# Side-chain changes in a minibinder against a Sphingomonas L,D-transpeptidase family protein

The site on this Sphingomonas L,D-transpeptidase family protein mixes proline-rich loops and exposed aromatic rings with lysines and arginines. A binder must cover the nonpolar surface while compensating any charged or backbone groups that it shields from water.

Target sequence: MKRLLIACTAVALLSGCETSPGPYRDIAVAPPAPVIDNPLTTAAEREAAAKFGGTALRPGDYRILPAAAIPAKGEVKVLVSLRNQKTYVYKAGQLIAISTSSHGTADHPTDPGQFKILQKKPFHRSNKYSNAPMPHMQRLDKWGRAFHGGVVPGYPASHGCIRLPPKMAKALYGLTKVGDVVEIEA

Starting minibinder, 92 residues: MSLKELKEYYEELLEKAKKQKEFWKDFMERGEPTEEEKEFFEEFAPVITGRPNPNILEVIIADPETYMNSLNQAEEGLDILIEELEELLEKQ

The predicted pose of the binder on its target:
């Protein structure tokens, strides 16, 4: 639309611009988007595509293998992909579940890294953020960031916790124990 | 908070989610919200999402199906928790 163009250039000032007040940046030389190496997420997506026939999920969707296909013994490991807004669950080195998830907003980010489940509570309320319910809570750090059941709206919406669909949060809670590894990739 | 108090709290949230779904259906049929509905959406939507959003009504109007999906997720989660709490209380 003809009236739009000039306002768009002013808008494109452009978050993340670190530069002088002169005219807008030359967009013809925009840097490429950062390439992030997410090897765990890449592997998880490949295995999920093979096991579940694809990895496209609507917000709030999840897939779990039938109980007969889940190893009876073995360590549980959880992978969170912030970029994909998904959580992947392994048991005995096999991917057994994929879920949508909602992590922290830009002003309350969820930090990448390796964590362990420190505490589990089936019924918890956030002391910091509006007494929000945190069902099937699994704490990851000393600041109170955790997995818990909640609404997964299709975008990052928490204060740093990782929300899982309610049935998925309950299922994960039943699969994990304190000390299990959680990997969070950007 | 006791198990009974926690169950009562979740029952209150469930009632609010059901009311929000009723208001949402009525709003969708009319195509425009009443002032009471605007206030209720703004008060309650942060309870569902866990974070205040000053533009929540505009977001809801622009994508009503996504908000209804969020309400359905909330209702399902609260039903699960209330059932679990009822089972624990019966064992006491």
């Amino acid at each position: 639309m003809k009236r739009l163009l000039i306002a768009c250039t002013a808008v494109a000032l452009l978050s993340g611009c670190e530069t002088s007040p002169g005219p807008y940046r030359d967009i013809a030389v925009a840097p490429p988007a950062p390439v992030i190496d997410n090897p765990l997420t890449t592997a998880a997506e490949r295995e999920a595509a093979a096991k579940f026939g694809g990895t496209a999920l609507r917000p709030g969707d999840y897939r779990i293998l039938p109980a007969a296909a889940i190893p009876a013994k073995g360590e549980v490991k959880v992978l969170v992909s912030l970029r994909n807004q998904k959580t992947y669950v392994y048991k005995a080195g096999q991917l057994i579940a994929i879920s949508t998830s909602s992590h922290g907003t830009a002003d309350h980010p969820t930090d990448p890294g390796q964590f362990k489940i420190l505490q589990k509570k089936p019924f918890h309320r956030s002391n910091k953020y509006s007494n929000a319910p945190m069902p099937h809570m699994q704490r990851l750090d000393k600041w109170g960031r955790a997995f818990h059941g909640g609404v997964v709206p299709g975008y990052p919406a928490s204060h740093g916790c990782i929300r899982l669909p309610p049935k998925m949060a309950k299922a994960l809670y039943g699969l994990t124990k304190v000390g299990d590894v959680v990997e969070i990739e950007a | 908070m006791s198990l009974k108090e926690l169950k009562e709290y979740y029952e209150e949230l469930l009632e609010k989610a059901k009311k929000q779904k009723e208001f949402w259906k009525d709003f969708m049929e009319r195509g425009e919200p009443t002032e009471e509905e605007k206030e209720f959406f703004e008060e309650f939507a942060p309870v569902i999402t866990g974070r205040p959003n000053p533009n929540i009504l505009e977001v809801i109007i622009a994508d009503p199906e996504t908000y209804m999906n969020s309400l359905n997720q909330a209702e399902e989660g609260l039903d699960i928790l209330i059932e679990e709490l009822e089972e624990l209380l019966e064992k006491q």

All structures and binding changes described here are computed predictions, with none observed experimentally. Each design adds binder mutations to the current lead, initially the starting sequence.

Design 1. E76→H and E84→K replace two helix 4 glutamates that form salt bridges with target K167 and K170, respectively; E84 also contacts target F123 and H136. The pair is predicted to impair binding severely. No reliable bound arrangement emerges, plausibly because both bridges are lost and a positive charge now faces a lysine.

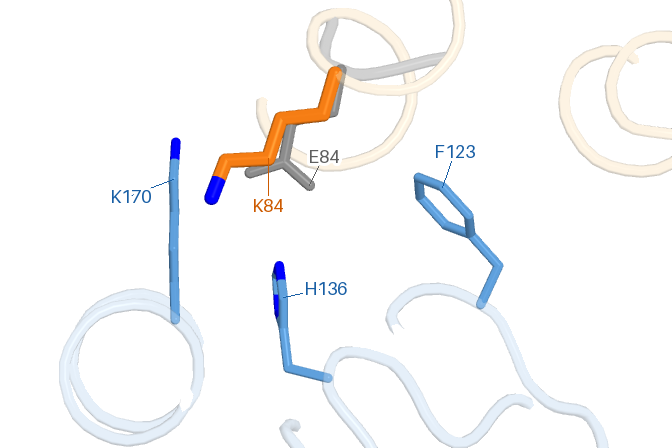
E84→K, overlaid on the earlier pose beside target F123, H136 and K170, with the old side chain gray, the new one orange and target residues blue. The close-ups each come from a single predicted structure, whose polar contacts are dashed; the discussion ignores those that don't recur across predictions.

Design 2. Q73→W, E76→W, L81→W and L85→I all alter helix 4. Q73 lies against target V151 and V152, hydrogen bonding to the latter's backbone, E76 pairs with target K167, and both leucines meet target F123. The design comes out far behind in the prediction and cannot be placed with confidence. Three indole rings may crowd this face while removing polar interactions.

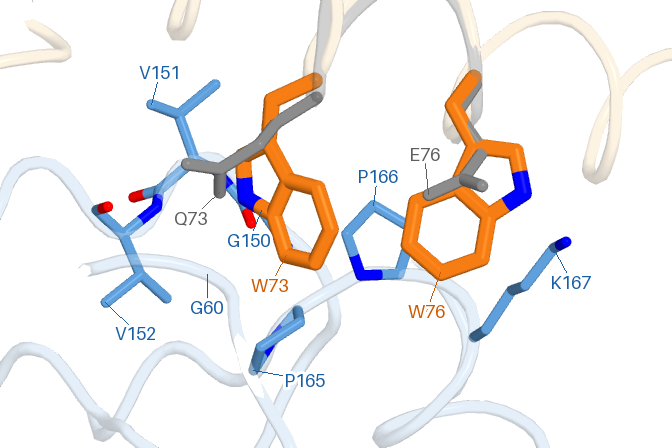
Q73→W and E76→W, overlaid on the earlier pose near target V151, V152 and K167.

Design 3. M1→D and L6→Q replace residues resting on target R125, with L6 also reaching target F123, while Q73→V replaces the amide bonded to target V152. A much weaker binder is expected. Its placement is uncertain, and either the lost nonpolar contacts or the missing hydrogen bond could be responsible.

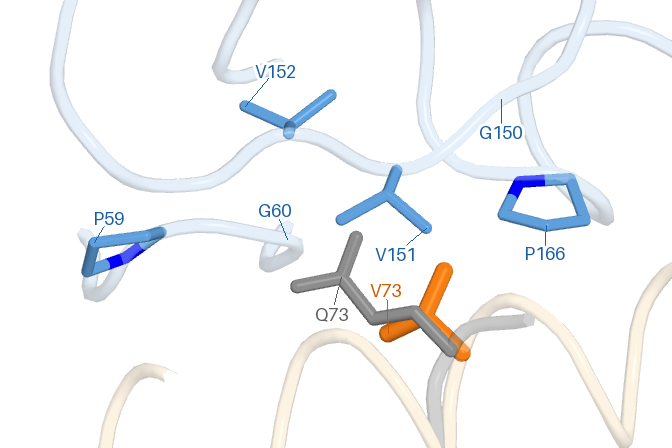
Q73→V, overlaid on the earlier pose near target G150, V151 and V152.

Design 4. T49→G, R51→D, Q73→N and L85→I come together. The T49 backbone hydrogen bonds to target R163, R51 has no consistent partner, and Q73 and L85 meet target V152 and F123, respectively. The set is predicted to impair binding greatly, leaving no dependable pose. Glycine may loosen helix 2, and asparagine may fall short of the target backbone.

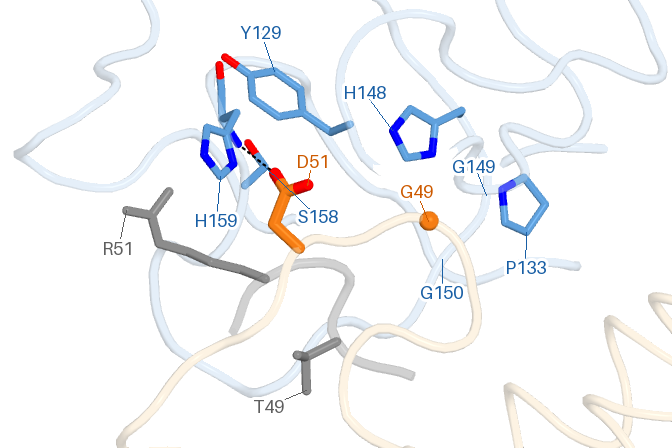
R51→D and T49→G, with target Y129, P133, S158 and H159.

Design 5. L6→H and L85→Y replace leucines against target F123, and N69→V replaces an amide bonded to the backbone of target P59. This design comes out behind in the prediction. In a shifted pose, Y85 keeps the F123 contact, but H6 only grazes target R125 and V69 only grazes P59. Reduced packing and the lost hydrogen bond are likely costs.

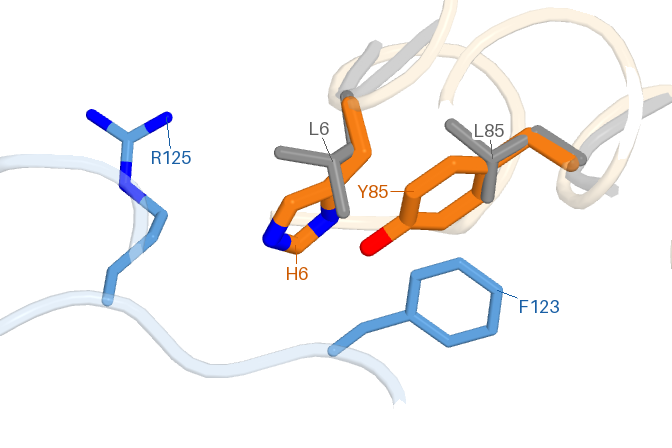
L6→H and L85→Y beside target F123 and R125, with the old binder overlaid on the new pose.

Design 6. S70→K changes a residue lightly touching target V151 and P153, while E76→I and E84→L change the partners of target K167 and K170. The result is expected to be a far weaker binder, with no trustworthy pose. Nonpolar side chains probably cannot substitute for the two carboxylates, although the added lysine may also contribute.

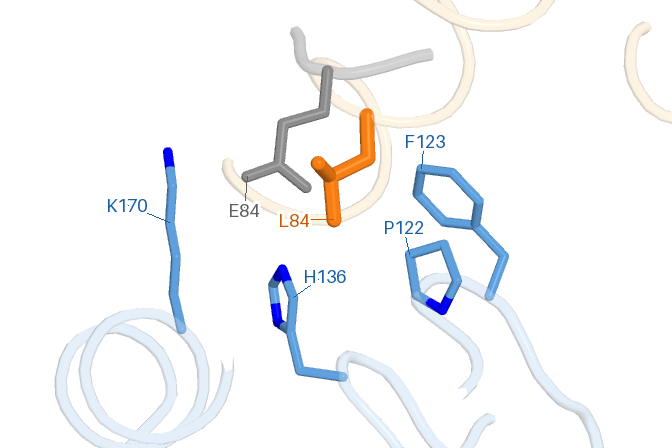
E84→L, overlaid on the earlier pose near target F123, H136 and K170.

Design 7. Q73→M replaces the glutamine bonded to target V152, and L88→K replaces a leucine on target F123. The prediction puts this design far behind, without a clear binding mode. Methionine approximates glutamine's length but cannot donate its hydrogen bond, and lysine may cover the aromatic ring less well.

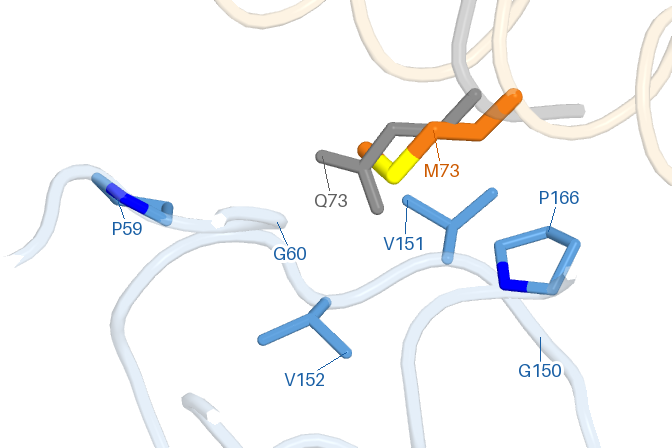
Q73→M, overlaid on the earlier pose near target V151 and V152.

Design 8. M1→W and Y10→W enlarge residues touching target R125 and P133, respectively. Together they are predicted to impair binding. The pose shifts, both contacts persist, and W10 also reaches target L13, so the contacts do not explain the decline.

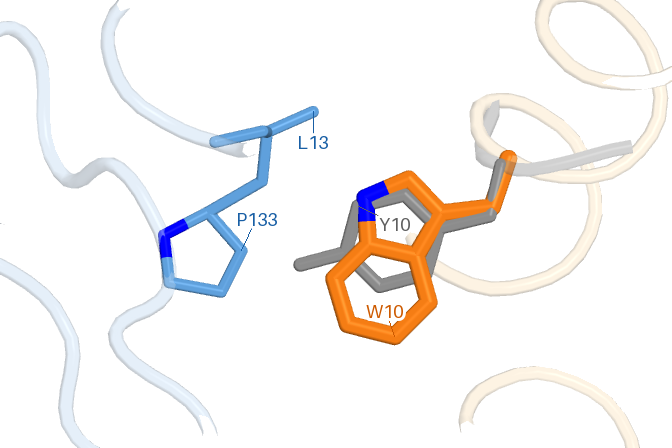
Y10→W beside target L13 and P133, with the old binder overlaid on the new pose.

Design 9. R51→M in a loop and V59→K in helix 3 alter residues without stable target contacts, while T66→V in helix 4 alters one skimming target P153. The combination is predicted to improve binding and becomes the current lead. As the pose adjusts, V66 settles against P153, M51 and K59 brush target Y155, and the binder's G50 backbone hydrogen bonds to target R163. Replacing a hydroxyl with a methyl plausibly suits the proline ring, though no mutation is tested alone.

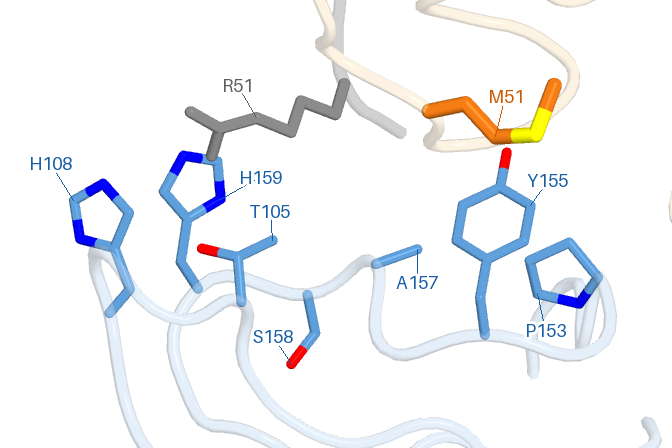
R51→M, with target P153, Y155 and A157.

Design 10. Y10→L, Q73→E, L78→F and L81→M modify the new lead. Y10 touches target P133, Q73 bonds to target V152, L78 has no regular partner, and L81 meets target F123 and P135. A much weaker binder is expected, and its position is unresolved. Charged glutamate lacks glutamine's hydrogen bond donor, one possible cause alongside disturbed packing.

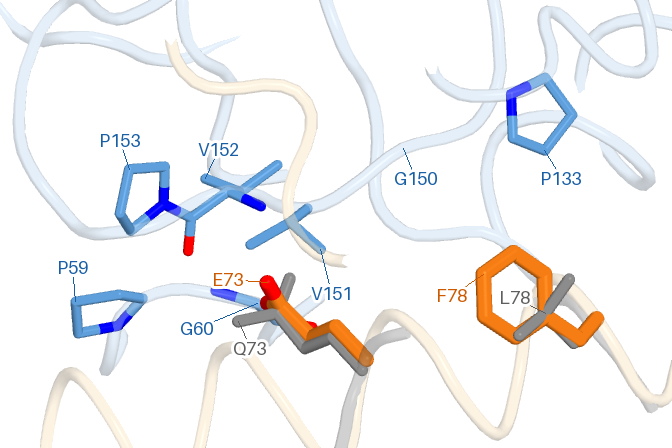
Q73→E and L78→F, overlaid on the earlier pose near target P133, V151 and V152.

Design 11. Q73→I and G77→I sit one helical turn apart, where glutamine bonds to target V152 and glycine just reaches target P166. The design falls far behind in the prediction and lacks a credible pose. Besides removing the amide, these branched side chains may hold helix 4 away from the target.

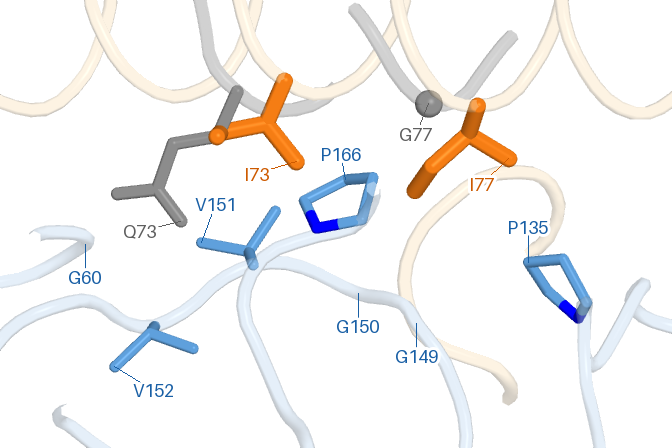
Q73→I and G77→I, with target P135, V151, V152 and P166.

Design 12. V47→I, T49→I and P52→S change residues in glancing contact with the target, at S130 and A132, V151 and R163, and A157, respectively. E84→D shortens the acid engaging target H136 and K170. This design comes out ahead in the prediction, and all four mutations pass into the current lead. In the shifted pose, I47 remains peripheral, I49 packs against target V151, and S52 meets target Y129. D84 keeps the salt bridge without the H136 hydrogen bond. Binder M51 gains packing with target A157 and R163, and binder I56 with target T105, suggesting a better fit around the binder's loop.

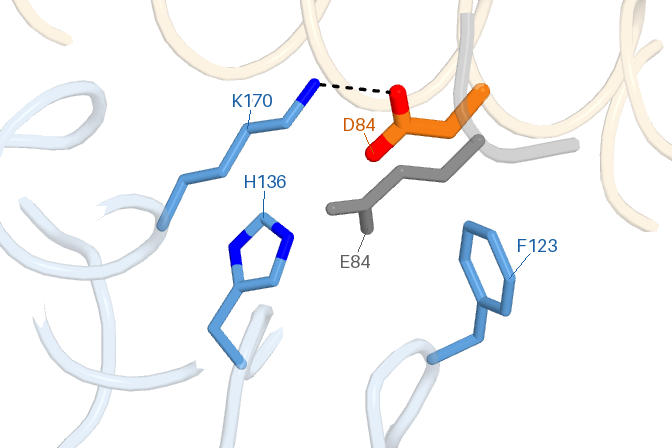
E84→D, with target F123, H136 and K170.

Design 13. I49→V trims the side chain on target V151, while S52→P, K59→V and D84→E restore starting residues at positions touching target Y129, Y155 and K170, respectively. The result is expected to be a weaker binder. The pose shifts, E84 bonds to target H136 and P52 meets target H159, but V49 and V59 make only faint contacts. Binder M51 loses its packing against target P153 and R163, and binder I56 against target T105, losses that probably outweigh the recovered hydrogen bond.

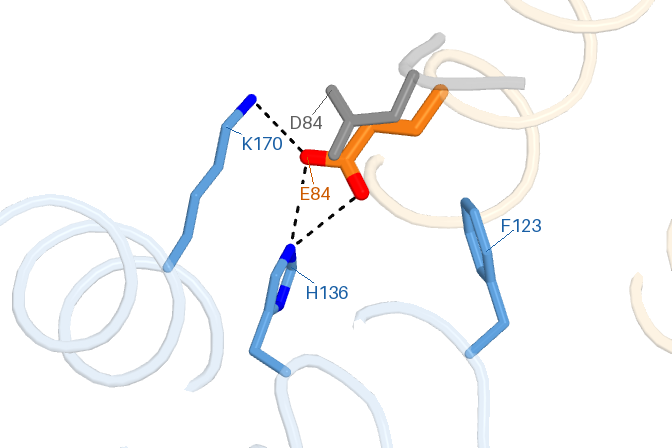
D84→E, with target F123, H136 and K170.

Design 14. L6→K replaces the leucine against target F123 and R125, and S52→G removes the side chain on target Y129. These mutations are predicted to impair binding. With the pose displaced, K6 scarcely reaches F123 and G52 has no lasting contact. The binder's I49 backbone gains a hydrogen bond to target R163, but M51 and I56 lose the same packing as in design 13. A more flexible loop may contribute, as may the charge at position 6.

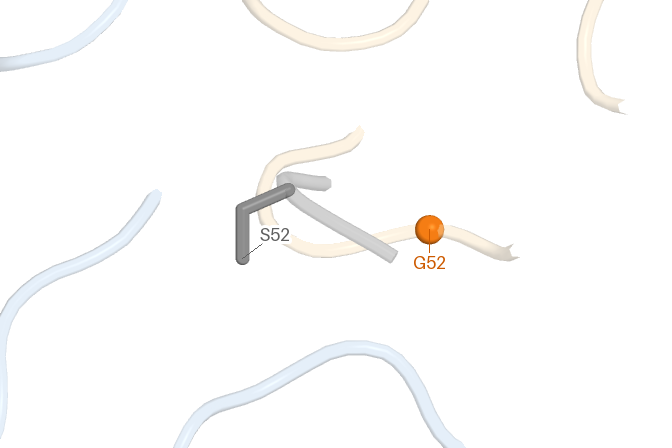
S52→G, with the old binder overlaid on the new pose and no target residue near enough to draw.

Design 15. S52→A removes the hydroxyl from the residue touching target Y129, and E76→K reverses the charge facing target K167. In the prediction, the design comes out far behind, with no secure placement. Repulsion between the lysines is the likelier cause, though the loop mutation cannot be excluded.

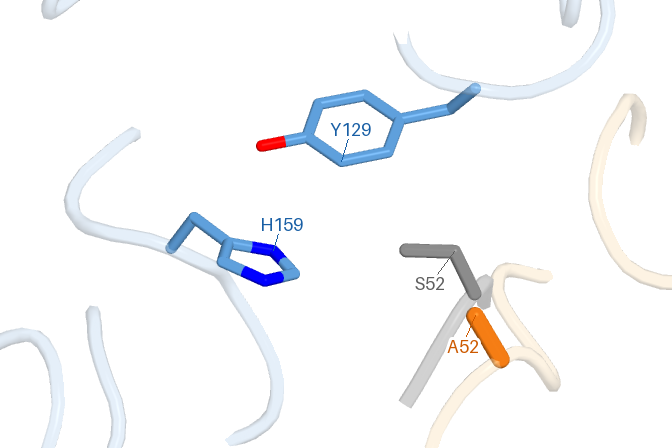
S52→A, overlaid on the earlier pose near target Y129 and H159.

Design 16. I49→G and Q73→N shorten residues on target V151, G77→M adds a side chain beside target P166, and I80→V trims one touching target P166, K167 and K170. A far weaker binder is expected. It adopts a different pose, with M77 against target P135, G149, G150 and P166, and the G49 backbone bonded to target R163. N73 lacks the hydrogen bond to target V152, and V80 retains only P166. Methionine may gain its contacts by displacing the helix.

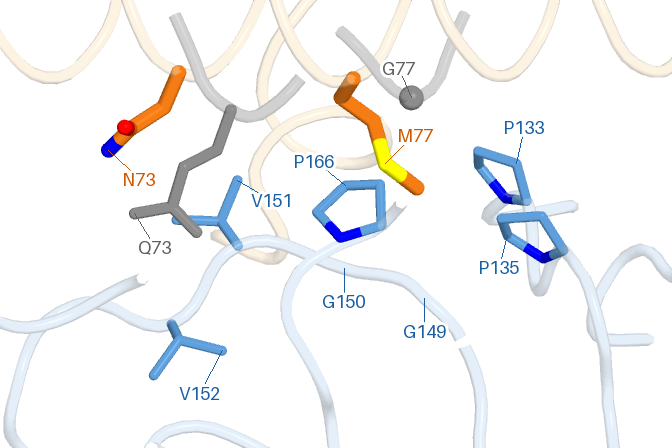
Q73→N and G77→M, with target P135, G149, G150, V151 and P166.

Design 17. F27→M in helix 1 and N53→D in the loop change residues with no persistent target contact. The pair is predicted to improve binding and joins the current lead. Neither new residue steadily touches the target, but the pose shifts and the binder's I60 backbone gains a hydrogen bond to target Y155. The effect is presumably indirect, and the contacts do not reveal its origin.

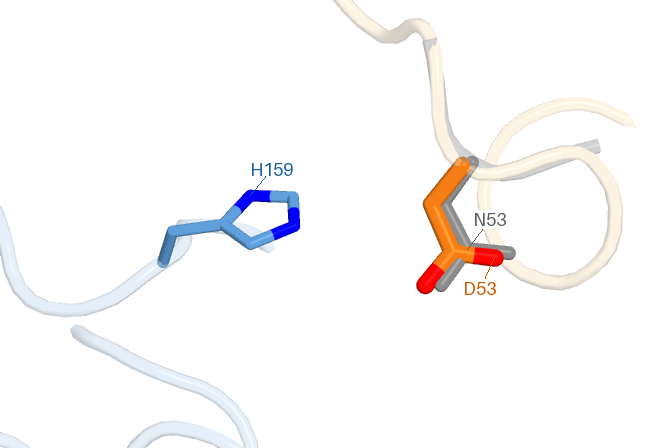
N53→D near target H159, with the old binder overlaid on the new pose.

Design 18. Y9→V changes a helix 1 residue grazing target R125, S130 and N131, and E58→I changes a helix 3 residue without a steady target partner. Predicted binding is essentially unchanged, so the current lead stays. The pose shifts, V9 brushes R125 and I58 remains unengaged, suggesting that both positions are peripheral.

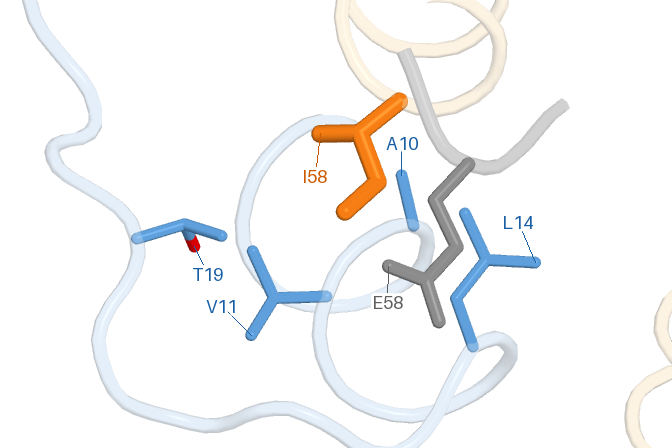
E58→I, with target A10, V11, L14 and T19.

Design 17 is the best overall, with a confidently modelled interface and much stronger predicted binding than the start. It carries F27→M, V47→I, T49→I, R51→M, P52→S, N53→D, V59→K, T66→V and E84→D.

Final sequence: MSLKELKEYYEELLEKAKKQKEFWKDMMERGEPTEEEKEFFEEFAPIIIGMSDPNILEKIIADPEVYMNSLNQAEEGLDILIEDLEELLEKQ

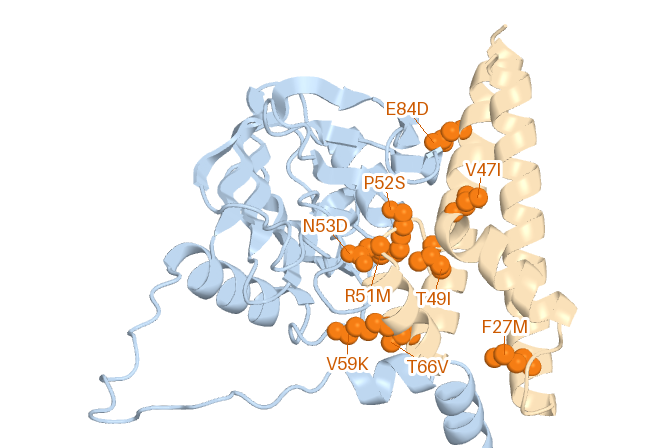
The whole final complex, with the target pale blue, the binder pale orange and side chains that differ from the start as orange spheres.

The predictions favor a binder anchored through helix 4. Acids at positions 76 and 84 pair with target K167 and K170, with either glutamate or aspartate serving at 84. Glutamine at 73 reaches the backbone of target V152, glycine at 77 appears to permit close approach, and isoleucine at 80 covers target P166. Leucines at 81, 85 and 88 gather around target F123.

They also favor moderately sized nonpolar side chains along the target's loops: binder I49 on target V151, binder M51, I60 and V66 around target P153, and binder I56 on target T105. Binder Y10 and K59 add packing against target P133 and Y155, while binder G50, I60 and N69 supply hydrogen bonds.

Because mutations always come in groups, individual preferences remain inferences. The predictions disfavor designs that replace binder Q73, remove the acids at 76 or 84, add bulk at 77, put polar residues at 6, or loosen the packing around positions 49 to 56.